The target is a bacterial ribosomal RNA large subunit methyltransferase H: MKIKLICIGKTSKSFLKEGEELYLKRISHYCNIEKIEISELKNTKKLSIKEIKQKEGKLILKHINKEDNIILLDESGKEFKSLDFSIYLNKKINLTRKNLSFIIGGSYGFSNEIYRRADEQVSLSKMTFSHQMIRLFFLEQIYRCYTIINGKPYHNE

The starting design is a minibinder of 88 residues: SEDEEYAAELRSIADDSLRRHPDSSMLQSLVNLADVGVIIMEKNPGKGMARRKESFTNLADLFEAYARELGDEEALAKVRAIKARLAQ

Modelled complex:
Amino acid sequence: MKIKLICIGKTSKSFLKEGEELYLKRISHYCNIEKIEISELKNTKKLSIKEIKQKEGKLILKHINKEDNIILLDESGKEFKSLDFSIYLNKKINLTRKNLSFIIGGSYGFSNEIYRRADEQVSLSKMTFSHQMIRLFFLEQIYRCYTIINGKPYHNE
Amino acid sequence: SEDEEYAAELRSIADDSLRRHPDSSMLQSLVNLADVGVIIMEKNPGKGMARRKESFTNLADLFEAYARELGDEEALAKVRAIKARLAQ
């Protein structure tokens, strides 16, 4: 099974980038994981928000397979405050043989085409977190989930 | 160092909050990210003080948001004190 994290734009702060790299390395001992940073669109000054979302959506679709289980990390999605996100991830990992693609949209959100393709919507960020902080929280929770599943210690080194 | 002191304070606040809310996955994430923050900052000693203060402020903002959501007034007071020191 492969896990993809698909994002719009590069992580810009070195603290966050290094945290992401640390957790990606740790997760790779348990599963095949890939972070995909789609380049931001250029020359968008004359494009409507709808056009920007549509173009971003088509780029996102190039990185997912028809059979993939697609989960949007979206503010309008289901919030897991009372249900641990790790419990949700554990069930997904154990119940499906499909690859999991988690998608973080750009500043304007997702196109209608992406919403129609998605299998689920989840919210990690009811609060006003930056989309780049959400990447780091997501990777930390994936790693912690795998340490629990495999009965391994959480490494802080 | 001053960086290790901020990280230790944030971790202590997260640990105390986690004892009061032991099933919170996000508090566990905050504890883990405070530890990782120290590791990352120690590997980048040439970064300016402003960048390190920004990183700790981002961590403190996250912790404040969750302490407020939980109604954890003790954690809120401690986090706000740290943020005030970082703003100096």

The site has a hydrophobic center, formed by the target's Phe129, Met133, Leu136 and Phe137. Nearby, the target presents the polar side chains of Glu140, Gln141 and Arg144, and another helix bearing Phe15, Leu22 and Tyr23. The binder meets this surface mainly through its second and third helices.

Every structure and outcome here comes from computational prediction, with nothing measured. Each variant is made from the best design so far, the incumbent, and compared with it.

## Variant 1: S25N

What happens when the binder's Ser25, early in the second helix, becomes asparagine? S25N is predicted to be beneficial. Serine hydrogen-bonds to the target's Asp84 and Arg144. Asparagine gives up Asp84, keeps the side-chain and backbone bonds to Arg144, and adds a hydrogen bond to the target's Gln141 while resting against Ser82. The binder's Asp23 also gains a salt bridge with the target's Lys81. The longer amide, both donor and acceptor, seems to suit this polar patch, and the variant becomes the incumbent.

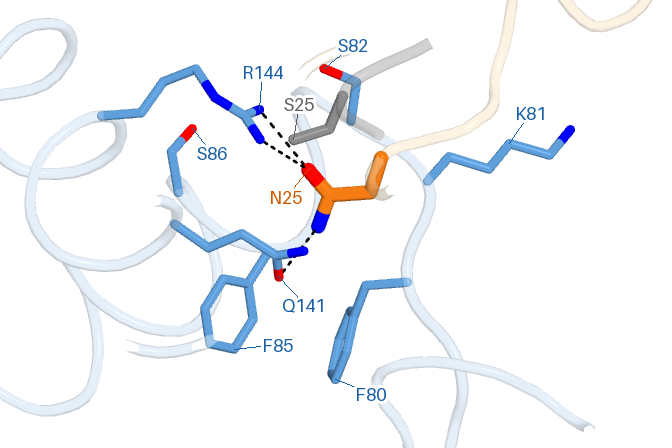
S25N is shown with the old side chain in gray, the new one in orange, and target residues including Ser82, Gln141 and Arg144 in blue. Dashes in these pictures mark polar contacts in a single prediction; the description keeps to bonds found in a majority of the models.

## Variant 2: D61V

Does the third helix do better with valine in place of Asp61? D61V underperforms in silico and is dropped. Neither side chain makes lasting contact with the target, so the interface contacts do not explain the result. Valine's modest tendency to form helices is one possible cause.

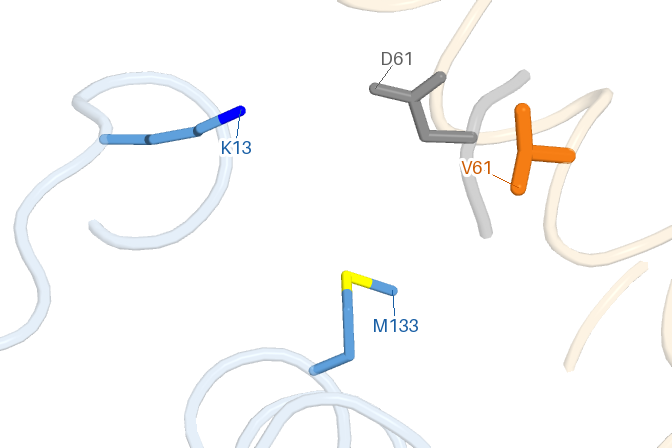
D61V is shown with the target's Lys13 and Met133.

## Variant 3: N32F

How does an aromatic ring fare in place of the binder's Asn32, midway along the second helix? N32F is predicted to be strongly deleterious. Asparagine hydrogen-bonds to the target's Glu140 and lies against Tyr154, whereas the variant cannot be placed reliably on the target. Phenylalanine cannot supply that bond and needs much more room, either of which could matter. Asn32 stays.

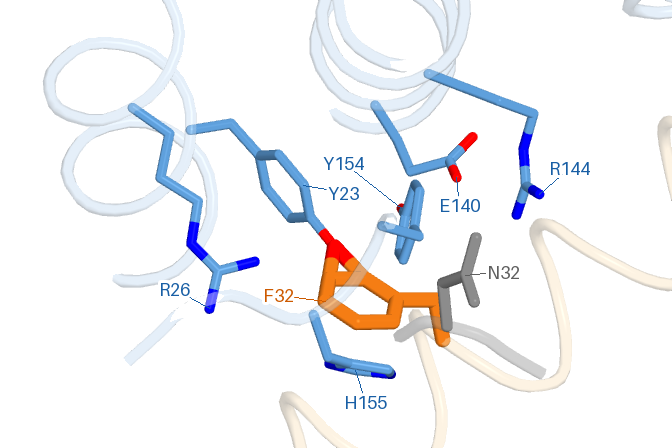
N32F is shown among target residues including Tyr23, Glu140, Arg144 and Tyr154.

## Variant 4: E69S

What comes of shortening Glu69, in the binder's third helix, to serine? E69S outperforms the incumbent in silico and is carried forward. Glutamate hydrogen-bonds to the target's Ser125 and touches Met127, while serine keeps only the Met127 contact. Losing a bond does not explain a gain, though a small, uncharged residue may be easier to accommodate beside a hydrophobic methionine.

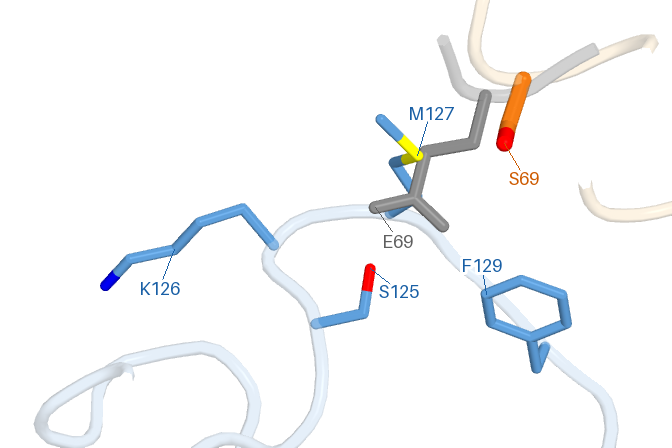
E69S is shown with the target's Ser125, Lys126, Met127 and Phe129.

## Variant 5: N25L

Can leucine, similar in size but nonpolar, take the place of the binder's Asn25? N25L is predicted to be very harmful. Leucine sits against the target's Ser82, Leu124 and Gln141, but the hydrogen bonds from this position to Gln141 and Arg144 disappear. The binder's Ser29 also loses its bond to the target's Arg144. Filling the space apparently cannot make up for leaving polar groups without partners, and the incumbent keeps Asn25.

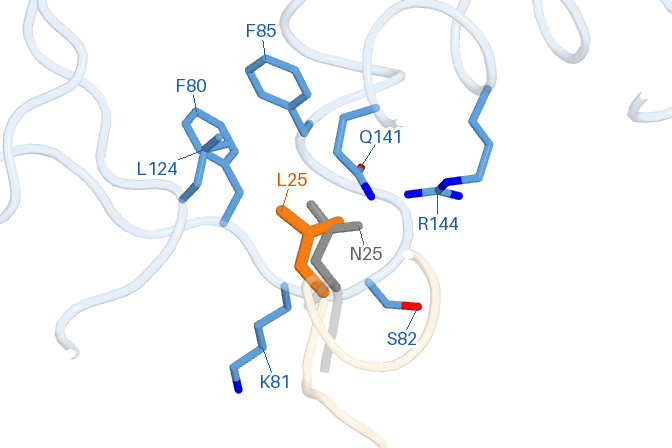
N25L is shown near target residues including Ser82, Leu124, Gln141 and Arg144.

## Variant 6: N58Q

What does an extra methylene do at Asn58, in the binder's third helix? N58Q is predicted to be helpful. Both amides lie against the target's Lys13 and Phe15, but glutamine also forms a hydrogen bond with the backbone of Phe15. The added length plausibly brings the same chemical group within reach of a new partner. Gln58 joins Asn25 and Ser69 in the incumbent.

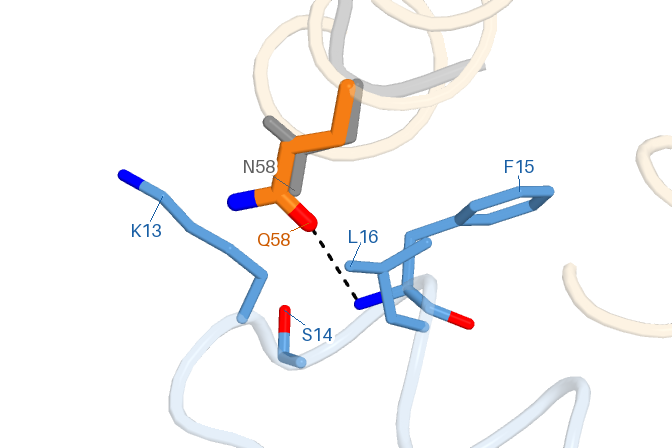
N58Q is shown beside the target's Lys13, Ser14, Phe15 and Leu16.

## Variant 7: N32V and L59Q

What if the binder's Asn32 becomes valine while Leu59, in the third helix, becomes glutamine? Together, N32V and L59Q underperform badly in silico, and neither is kept. In the incumbent, Asn32 bonds to the target's Glu140 and Leu59 leans on the target's Phe15. The variant has no dependable modelled arrangement to compare. It removes a hydrogen-bonding group at one position and makes a hydrophobic contact polar at the other, so either substitution could be responsible.

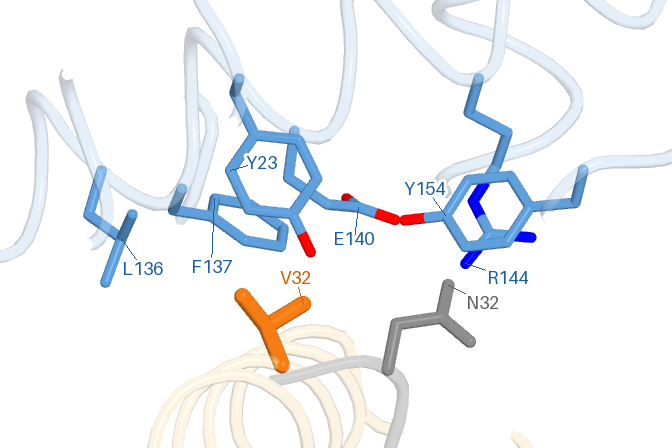
N32V is shown with target residues including Phe137, Glu140 and Tyr154.

## Variant 8: D23Y

How does the binder respond to tyrosine at its loop residue Asp23? D23Y is predicted to be neutral. Aspartate forms a salt bridge with the target's Lys81, and its backbone bonds to that of the target's Ser82. Tyrosine merely grazes Ser82. Since these interactions go at no clear cost, they probably contribute little, as is common for salt bridges exposed to water. The incumbent stands.

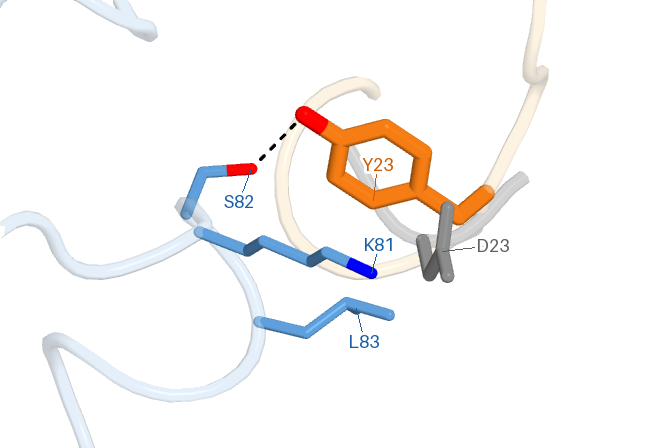
D23Y is shown next to the target's Lys81, Ser82 and Leu83.

## Variant 9: N25L

With Gln58 now in the binder, does leucine at position 25 behave differently? N25L is again predicted to be strongly deleterious and is set aside. This time its backbone hydrogen-bonds to the target's Gln141 and Arg144, and its side chain meets Ser82, Phe85 and Gln141. The neighboring binder residue Met26 loses touch with the target's Ser125 and Phe129. Backbone bonds do not rescue the variant, which points to asparagine's side-chain bonds as the important ones.

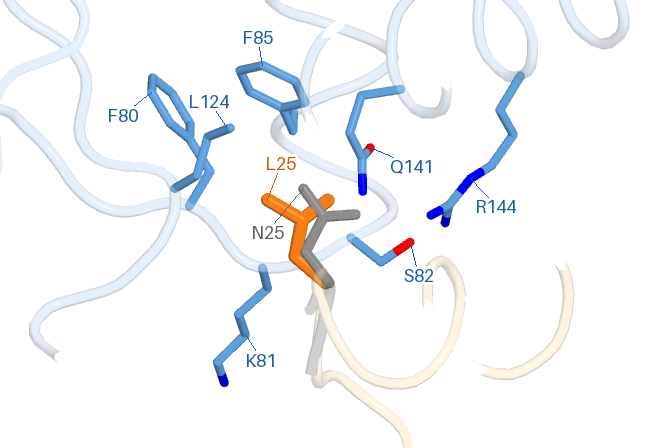
N25L is shown with target residues including Ser82, Phe85, Gln141 and Arg144.

## Variant 10: S29A

What follows from removing the hydroxyl of Ser29, in the binder's second helix? S29A is predicted to be harmful. Alanine preserves the contact with the target's Phe137 but loses serine's hydrogen bonds to Glu140, Gln141 and Arg144. Although alanine generally favors helices, serine's particular fit among these polar groups seems to be worth more, and Ser29 remains.

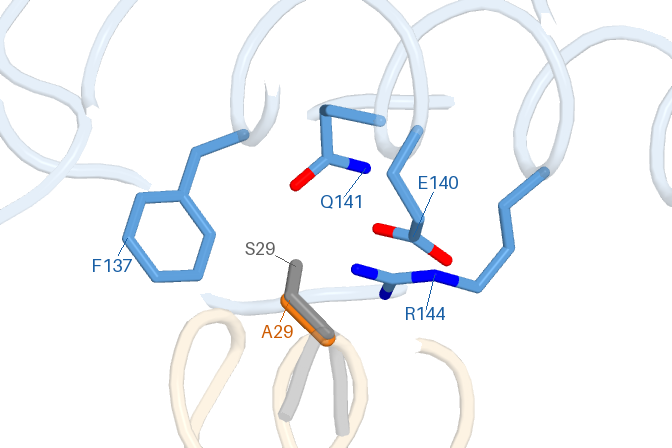
S29A is shown with the target's Phe137, Glu140, Gln141 and Arg144.

## Variant 11: L62H

Does histidine suit the place held by Leu62 in the binder's third helix? L62H underperforms by a wide margin in silico. Leucine nestles against the target's Met133 and Phe137, while histidine leaves Phe137 and touches Phe129, Ser130 and Met133. The binder's Gln58 and Leu59 both lose hold of the target's Phe15, although its Glu54 gains a salt bridge to the target's Lys13. A polar ring on this hydrophobic surface appears to unsettle contacts along the helix, and leucine is retained.

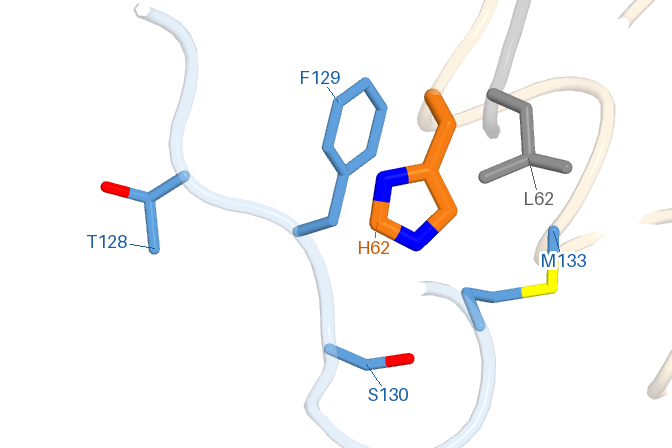
L62H is shown with the old binder laid onto the new pose, beside the target's Thr128, Phe129, Ser130 and Met133.

## Variant 12: N25L and L59M

What happens when leucine at binder position 25 is paired with methionine at 59? The combination of N25L and L59M is predicted to be very harmful and is discarded. Methionine keeps Leu59's contact with the target's Phe15. Leu25 retains only a backbone hydrogen bond, to the target's Gln141, and the binder's Ser29 loses its bond to the target's Arg144. Earlier variants make N25L the likely cause, while the effect of L59M alone is unknown.

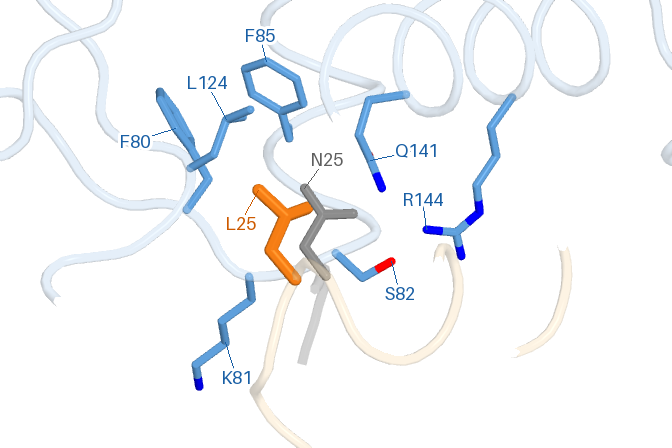
N25L is shown amid target residues including Ser82, Phe85, Gln141 and Arg144.

## Variant 13: D23E and L70W

How do glutamate at the binder's Asp23 and tryptophan at its third-helix Leu70 work together? D23E with L70W is predicted to be harmless but no improvement, so the incumbent is unchanged. Glu23 gives up the salt bridge to the target's Lys81 and bonds to the backbone of the target's Leu83. Trp70 lacks leucine's contact with the target's Met127.

The binder also shifts, bringing its Glu2 against the target's Lys13, Ser14 and Phe15 and parting its Asn25 from the target's Gln141. Gains and losses may roughly cancel.

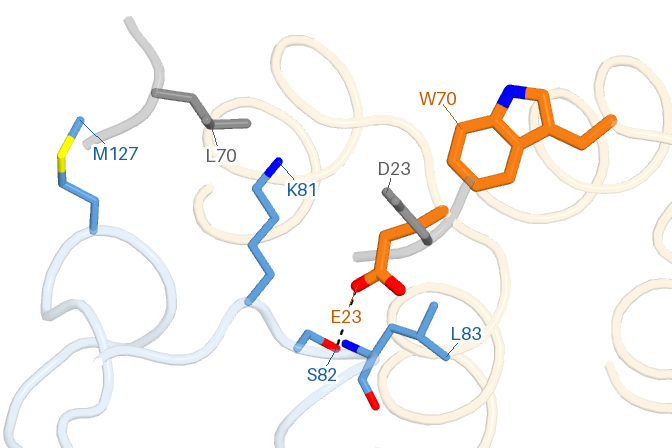
D23E and L70W are shown with the target's Lys81, Ser82, Leu83 and Met127.

## Variant 14: V36L

What does a larger hydrophobic side chain do at Val36, in the binder's second helix? V36L is predicted to be neutral. Valine touches the target's Leu22 and Tyr23, and leucine extends to Phe15 and Leu136 as well. Elsewhere, the binder's Lys43 meets the target's Leu22, while its Ser55 loses the target's Phe15. There seems to be room here, but wider contact brings no clear advantage, and Val36 stays.

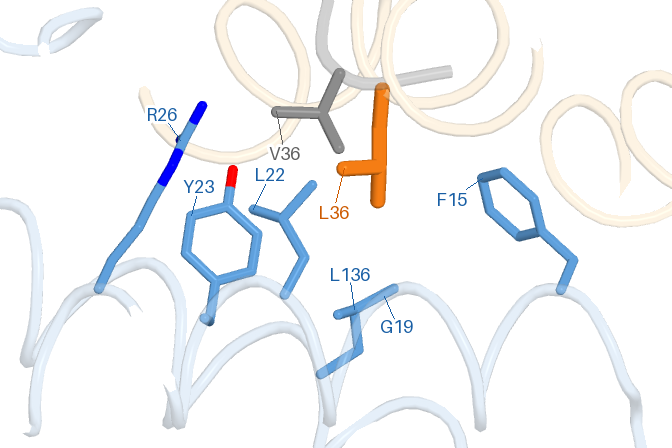
V36L is shown among target residues including Phe15, Leu22, Tyr23 and Leu136.

## Variant 15: L33K and L62M

What if the binder's second-helix Leu33 becomes lysine and its Leu62 becomes methionine? L33K with L62M is predicted to be severely deleterious, and both leucines are kept. Leu33 lies against the target's Tyr23, Leu136 and Phe137, and Leu62 against the target's Met133 and Phe137. No trustworthy placement emerges for the variant. Burying a charge on this hydrophobic surface is the likelier problem, but the substitutions are not tested separately.

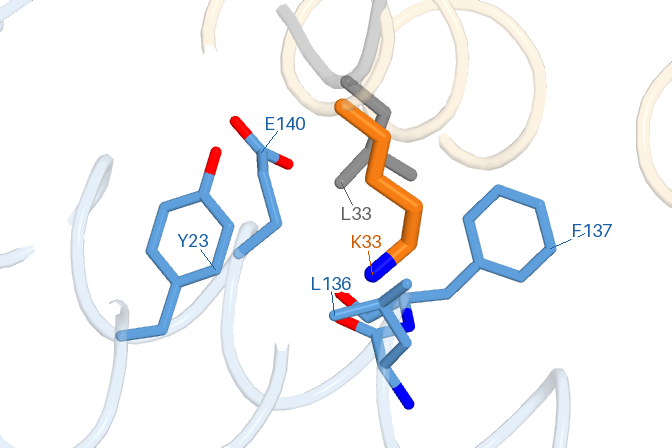
L33K is shown with the variant laid onto the earlier design's pose, near the target's Tyr23, Leu136, Phe137 and Glu140.

## Variant 16: Q28R and Y66Q

How does the binder fare with arginine for Gln28 in the second helix and glutamine for Tyr66 in the third? Q28R with Y66Q outperforms the incumbent in silico and replaces it. Gln28 rests against the target's Arg144, which the new arginine only brushes. Tyr66 contacts the target's Met127 and Phe129, and glutamine keeps just Phe129. These lighter contacts do not account for the gain, and neither substitution can be credited alone.

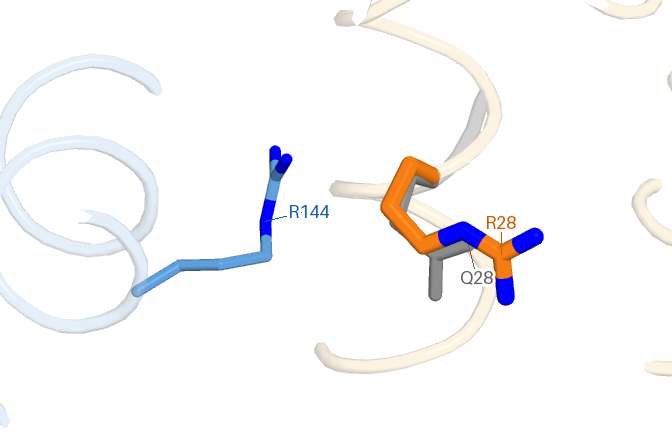
Q28R is shown beside the target's Arg144.

## Variant 17: S29T

Can threonine, which keeps a hydroxyl and adds a methyl group, stand in for the binder's Ser29? S29T is predicted to be deleterious and is not adopted. Both residues touch the target's Phe137 and Glu140 and hydrogen-bond to Glu140, Gln141 and Arg144, so the contacts leave the difference unexplained. Threonine's branching may crowd the site or strain the helix. Together with S29A, this suggests that both small size and a hydroxyl matter.

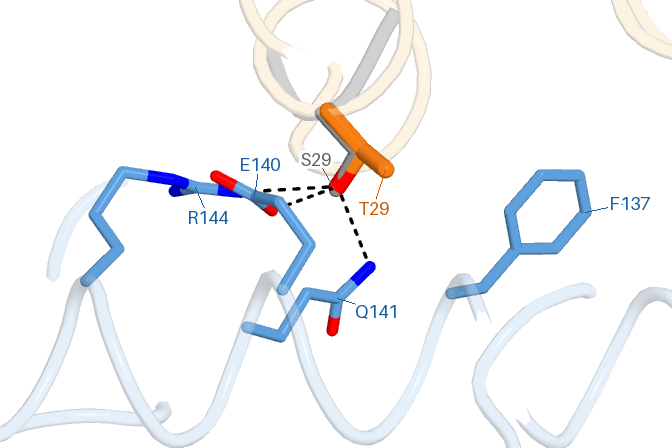
S29T is shown with the target's Phe137, Glu140, Gln141 and Arg144.

## The resulting design

The best design overall is variant 16, which carries S25N, Q28R, N58Q, Y66Q and E69S. It far outperforms the starting design in silico, and its interface is predicted with confidence.

Its sequence is: SEDEEYAAELRSIADDSLRRHPDSNMLRSLVNLADVGVIIMEKNPGKGMARRKESFTQLADLFEAQARSLGDEEALAKVRAIKARLAQ

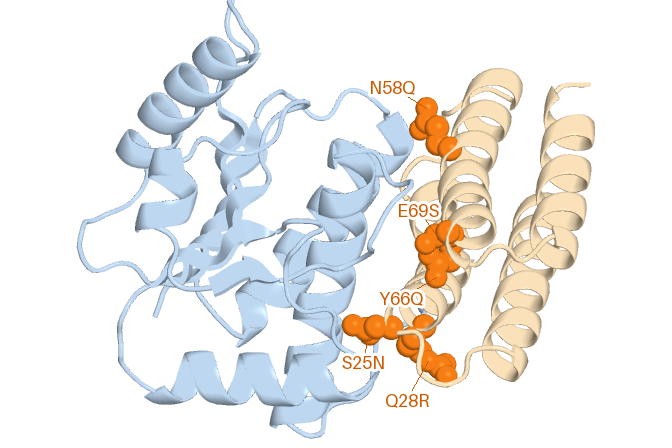
The whole final complex is shown with the target in pale blue, the binder in pale orange, and side chains that differ from the start as orange spheres.

## What this target wants from a binder

The predictions favor compact polar side chains facing the target's Glu140, Gln141 and Arg144: asparagine at binder position 25, serine at 29 and asparagine at 32. Beside them they favor hydrophobic cover for the target's Phe137 and its neighbors, supplied by the binder's Leu33 and Leu62 along with the untested Met26 and Leu30.

The target's Phe15 offers another modelled anchor. The binder's Ile40, Met41 and Leu59 gather around it, and glutamine at binder position 58 is long enough to bond to its backbone. Elsewhere in the binder, the predictions prefer serine at 69 and the pairing of Arg28 with Gln66, for reasons the contacts leave open. Positions 23 and 36 tolerate the substitutions tried without gaining from them.

The predictions argue most strongly against leucine at 25, phenylalanine at 32 and histidine at 62, and probably against a charge at 33. They also disfavor N32V paired with L59Q, alanine or threonine at 29, and valine at 61, even though that position has no stable contact with the target.